# Side-chain swaps in a minibinder against a Cytophagales sensor of ECF-type sigma factor

The surface this binder covers is almost entirely helical, with arginine-rich polar stretches beside a patch of hydrophobic side chains. It belongs to a sensor of ECF-type sigma factor from Cytophagales, and the binder is a 92-residue helical miniprotein. Nothing here is measured: structures and binding effects alike are computed predictions.

Target sequence: MVNFTAMKHAWIGWMIALTLTTQLANAQNDLNGRQKIESAKIGLITNRLNLTTDQAPQFWAVYNEYNAKKQELNRRVRQLTNEPSRTNLNDNQLVNGLREVNATKQKLADLDEEYMSRFLKVISAQQLAELYKTEQVFNKMLLNKLNNQN

Starting binder: SAEEEERLYRIAFDFVDDLWNQVDNPEIAEKIIVIAIIYLRGDGNPNPDIAKAISILEQARAAVKAGDTARVKDLLVELDDELAEAIERASQ

Each mutant is built on and compared with the reference, meaning the best design so far. Swapped positions always belong to the binder.

## F to L at position 13 and I to A at position 35

In the starting binder, F13 on helix 1 lies against target Q71 and R75, and I35 on helix 2 against target M15, T19 and I37. When both swaps are introduced, predicted binding improves, and this mutant becomes the reference.

The binder shifts on the target. L13 keeps Q71, A35 only grazes target I37, L143 and L146, and binder R10 gains a hydrogen bond to Q71. With the whole pose moving, neither swap can take the credit alone.

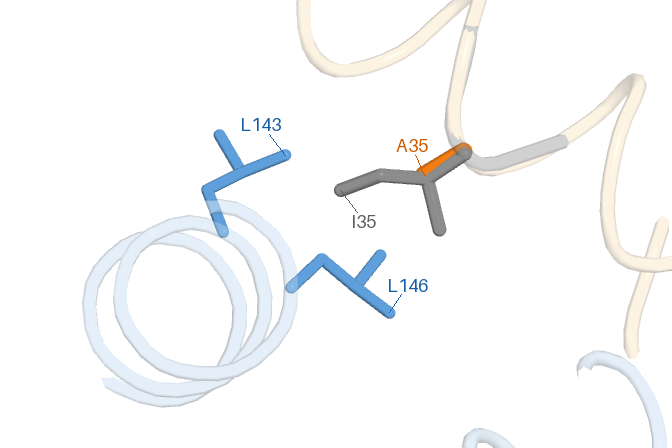
I to A at position 35 near target L143 and L146, with the old binder overlaid on the new pose (old side chain gray, new orange, target residues blue). Dashes in these pictures mark polar contacts in a single prediction; the description keeps to bonds found in a majority of the models.

## L to I at position 8

L8, on helix 1, rests against target R34. After the swap, predicted affinity is on a par with the reference, which stays.

I8 offers R34 a similar hydrocarbon surface, and a lost contact between binder K31 and target L143 seems to cost little.

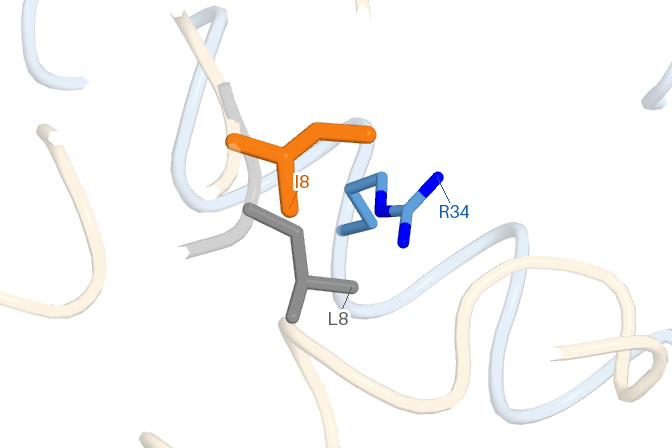
L to I at position 8, beside target R34.

## L to R at position 8

The same leucine against target R34 now becomes arginine. This mutant's modelled binding is impaired, and it is set aside.

R8 puts a positive charge beside R34. Binder R7 loses its salt bridge to target E38, and binder Y39 and L40 lose their backbone hydrogen bonds to R34. Repulsion probably unsettles this whole corner.

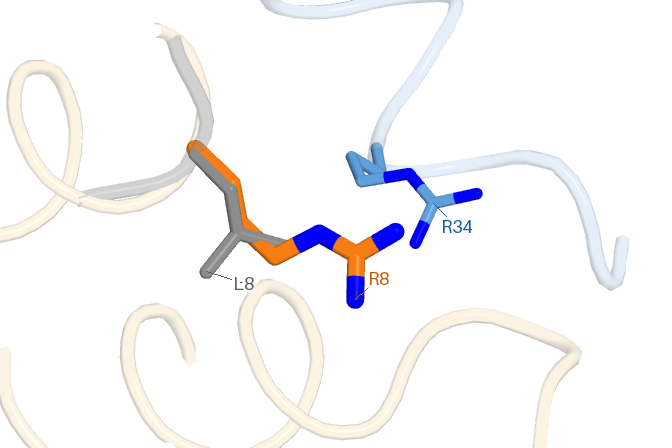
L to R at position 8 beside target R34, with the old binder overlaid on the new pose.

## D to N at position 14 and D to E at position 74

D14, on helix 1, forms a salt bridge with target K41 and hydrogen bonds with N67 and Q71. D74, on helix 4, hydrogen-bonds to target N82 and leans on R86. The prediction for the pair is far poorer binding, so the reference stands.

N14 keeps the hydrogen bonds but not the salt bridge, E74 hardly reaches N82, and binder R10 loses a hydrogen bond to Q71. These losses may compound, though this mutant cannot apportion the cost.

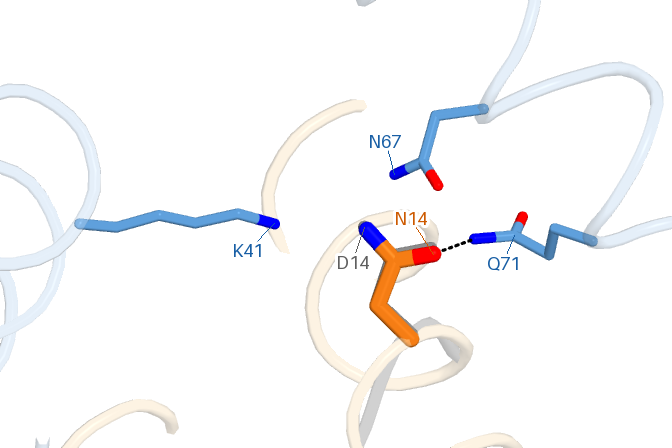
D to N at position 14 with target K41, N67 and Q71, the old binder overlaid on the new pose.

## L to F at position 13 and D to N at position 18

L13 touches target Q71, while D18, further along helix 1, hydrogen-bonds to target N139. Introduced together, the swaps have essentially no effect on computed binding, and neither is kept.

F13 adds target R75, and N18 preserves the bond to N139. Gains and losses elsewhere may simply cancel.

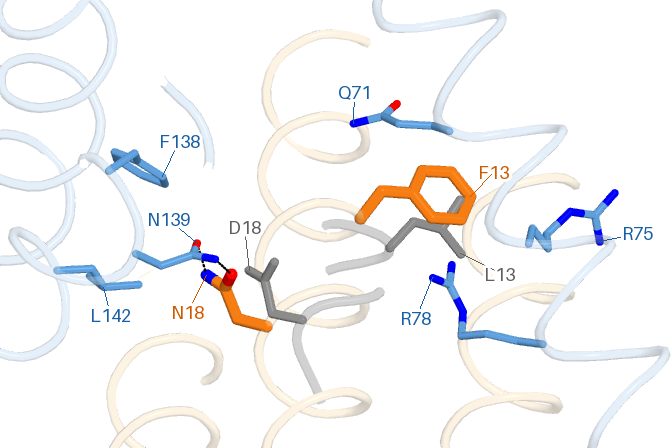
L to F at position 13 and D to N at position 18, with target Q71, R75 and N139 among the residues shown.

## D to W at position 18

D18 has target N139 as its only steady partner. When tryptophan replaces it, predicted binding improves greatly, giving a new reference.

W18 gives up the hydrogen bond but spreads across target N139, L142 and L143. Nearby, binder A35 settles against L142 and binder K31 hydrogen-bonds to target N147. The likely gain comes from the broad indole covering leucines that neither aspartate nor asparagine engages.

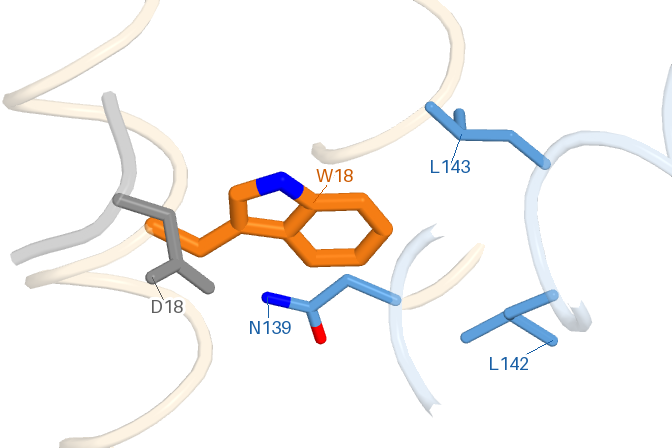
D to W at position 18, with target N139, L142 and L143.

## D to S at position 74 and S to N at position 91

D74 contacts target N82 and R86, whereas S91, at the end of helix 4, has no lasting target contact. After both swaps, expected affinity roughly matches the reference, which is retained.

S74 only brushes those residues, and N91 stays out of the interface. The hydrogen bond to N82 looks dispensable here.

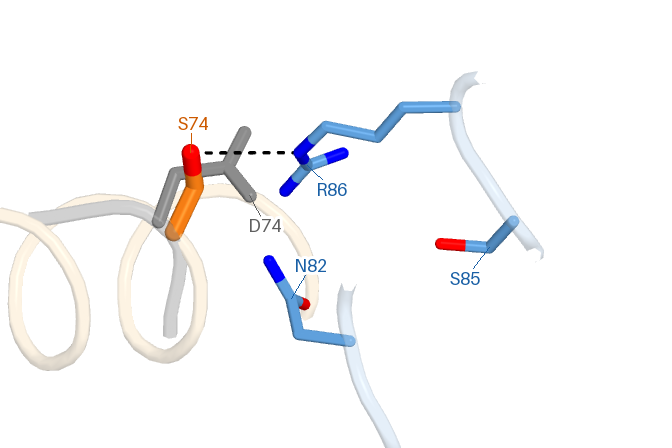
D to S at position 74, with target N82, S85 and R86.

## L to I at position 8 and I to M at position 11

On helix 1, L8 meets target R34 and I11 meets target E38. Predicted binding is improved in this mutant, and both swaps go forward.

I8 still touches R34, while M11 now reaches target K41 and F138. Since I8 alone makes no difference in an earlier reference, methionine is the likelier contributor, perhaps because its long, flexible chain fits against the aromatic ring.

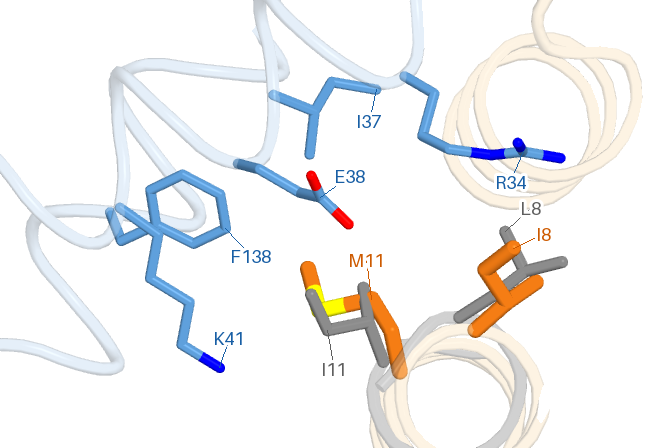
L to I at position 8 and I to M at position 11, with target R34, E38, K41 and F138.

## F to V at position 15 and Y to D at position 39

F15, on helix 1, sits against target L142. Y39, on helix 2, covers target R34, I37 and E38, with a hydrogen bond to E38 and a backbone one to R34. The computed result is poorer binding, and both swaps are dropped.

V15 only skims I37, D39 contacts just I37 and bonds to its backbone, and binder M11 slips off target K41 and F138. Lost aromatic packing is a plausible cause, though the two swaps cannot be separated.

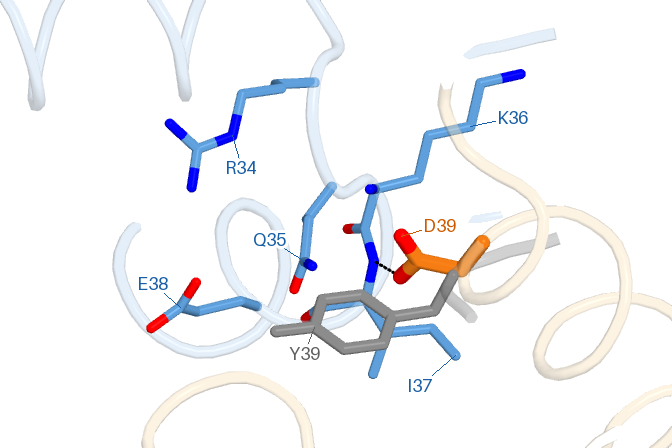
Y to D at position 39 along target R34 to E38, with the old binder overlaid on the new pose.

## S to A at position 55 and D to E at position 74

S55, on helix 3, makes no persistent target contact, and D74 meets target N82 and R86. Together the swaps leave predicted binding about the same, so the reference stays.

A55 finds no partner, and E74 again scarcely touches N82. Glutamate here therefore seems insufficient to explain the earlier large loss with binder N14.

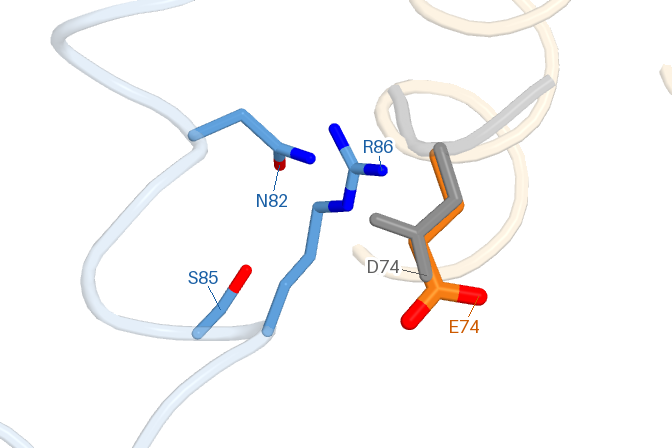
D to E at position 74, with target N82, S85 and R86.

## R to H at position 10

R10, on helix 1, lies against target A68 and Q71 and hydrogen-bonds to the latter. With histidine in its place, modelled binding holds steady, and R10 is kept.

H10 reproduces those contacts, suggesting that packing and hydrogen bonding matter more here than a full positive charge.

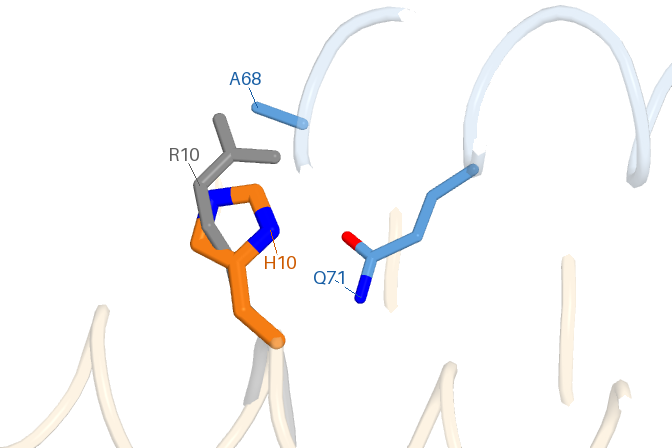
R to H at position 10, with target A68 and Q71.

## A to I at position 35

A35 touches target L142. After isoleucine is restored, predicted affinity is level with the reference, so alanine stays.

I35 extends to target L143 and L146, but the extra contact brings no evident benefit. In this pose, a small side chain is apparently not required.

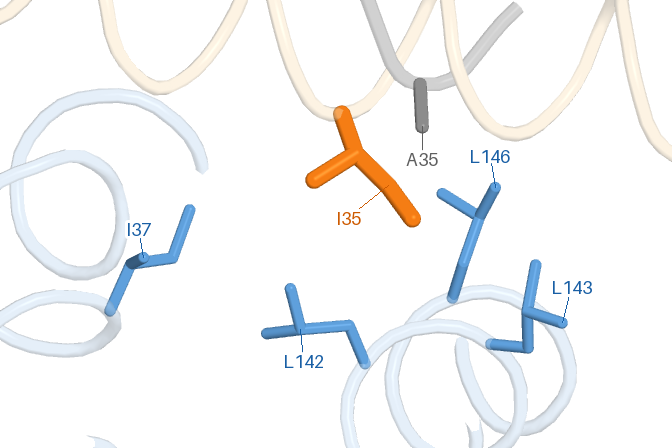
A to I at position 35, with target I37, L142, L143 and L146.

## D to N at position 14

D14 now pairs with target K41 and hydrogen-bonds to target Q71. The single mutant is essentially unchanged in computed binding and is not carried forward.

N14 keeps Q71 and loses the salt bridge. Both N14 and E74 are thus tolerated separately in this binder. Their earlier joint penalty may reflect the combination or the older reference, and the contacts do not settle which.

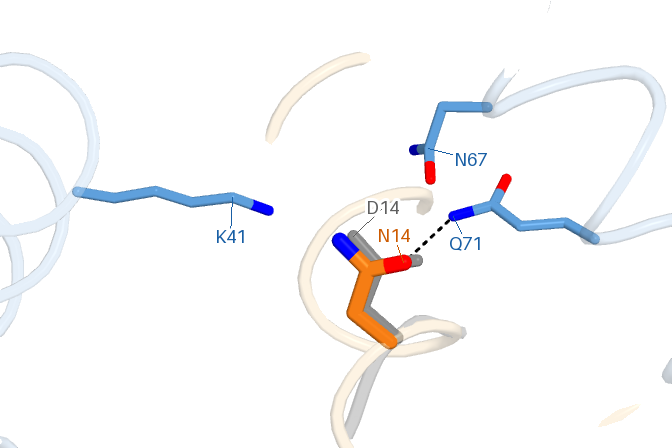
D to N at position 14, with target K41, N67 and Q71.

## D to Q at position 80

D80, on helix 4, lies against target R75 and forms a salt bridge with target R78. The predicted verdict is far poorer binding, and D80 stays.

This mutant cannot be placed reliably on the target, so its contacts are unknown. Removing a negative charge beside two arginines is a reasonable explanation, though glutamine's extra length could also matter.

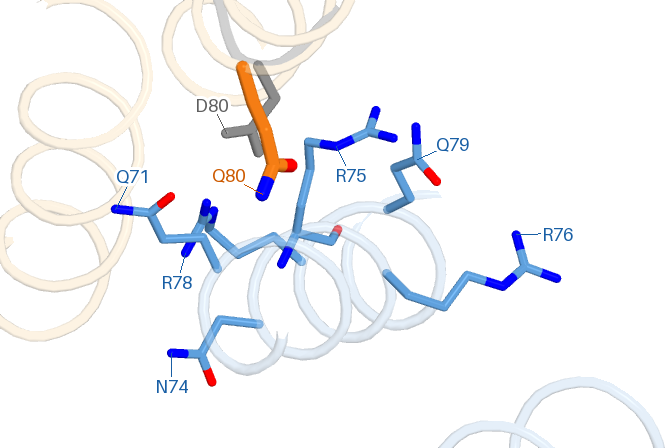
D to Q at position 80 near target R75, R78 and Q79, with the mutant overlaid on the earlier design's pose.

## L to Y at position 13 and A to I at position 35

L13 contacts target Q71, and A35 contacts target L142. Enlarging both has no appreciable effect on predicted binding, and the reference stands.

Y13 adds target R75 and I35 adds target L143 and L146, while binder A84 loses R75. Both positions appear to accept bulk without rewarding it.

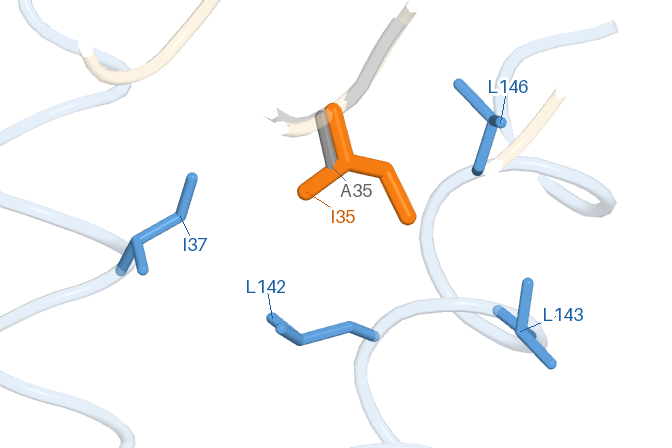
A to I at position 35, near target I37, L142, L143 and L146.

## D to S at position 74

D74 still hydrogen-bonds to target N82 and rests on target R86. When serine is introduced alone, expected binding holds steady, and the swap is not adopted.

S74 makes only glancing contact with N82, again suggesting that this position contributes little.

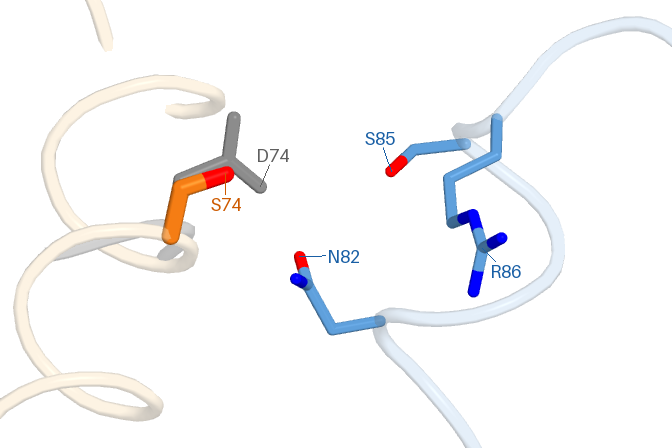
D to S at position 74, near target N82, S85 and R86.

## What this target wants from a binder

The best design carries I8, M11, L13, W18 and A35. It is predicted to bind far better than the start, with a confidently modelled interface.

Final binder: SAEEEERIYRMALDFVDWLWNQVDNPEIAEKIIVAAIIYLRGDGNPNPDIAKAISILEQARAAVKAGDTARVKDLLVELDDELAEAIERASQ

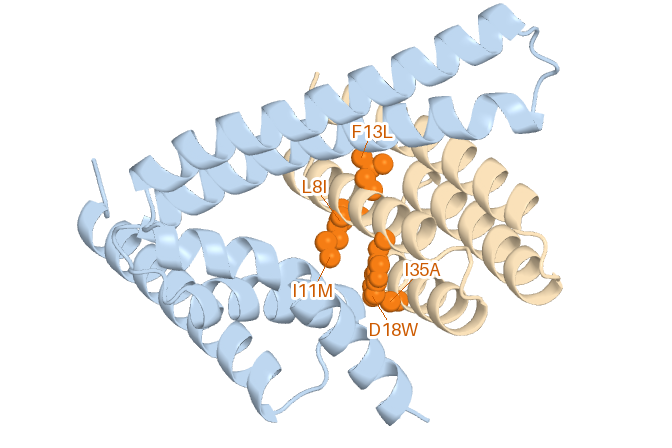
The final complex, with the target pale blue, the binder pale orange and side chains that differ from the start as orange spheres.

The predictions favor covering the target's hydrophobic patch while complementing its arginines. The clearest preferences are tryptophan at binder position 18, over target L142 and L143, and aspartate at position 80, beside target R75 and R78. Methionine at position 11 probably helps by reaching target F138. The binder's aromatic F15 and Y39 are worth keeping, though they are tested only together, and position 8 suits an aliphatic side chain against target R34.

Binder positions 10, 13, 35 and 74 are more permissive, and extra contacts at 13 and 35 bring no predicted gain. The predictions argue against putting a positive charge at position 8, replacing the acid at 80, shrinking both aromatics, or weakening the polar contacts at 14 and 74 together.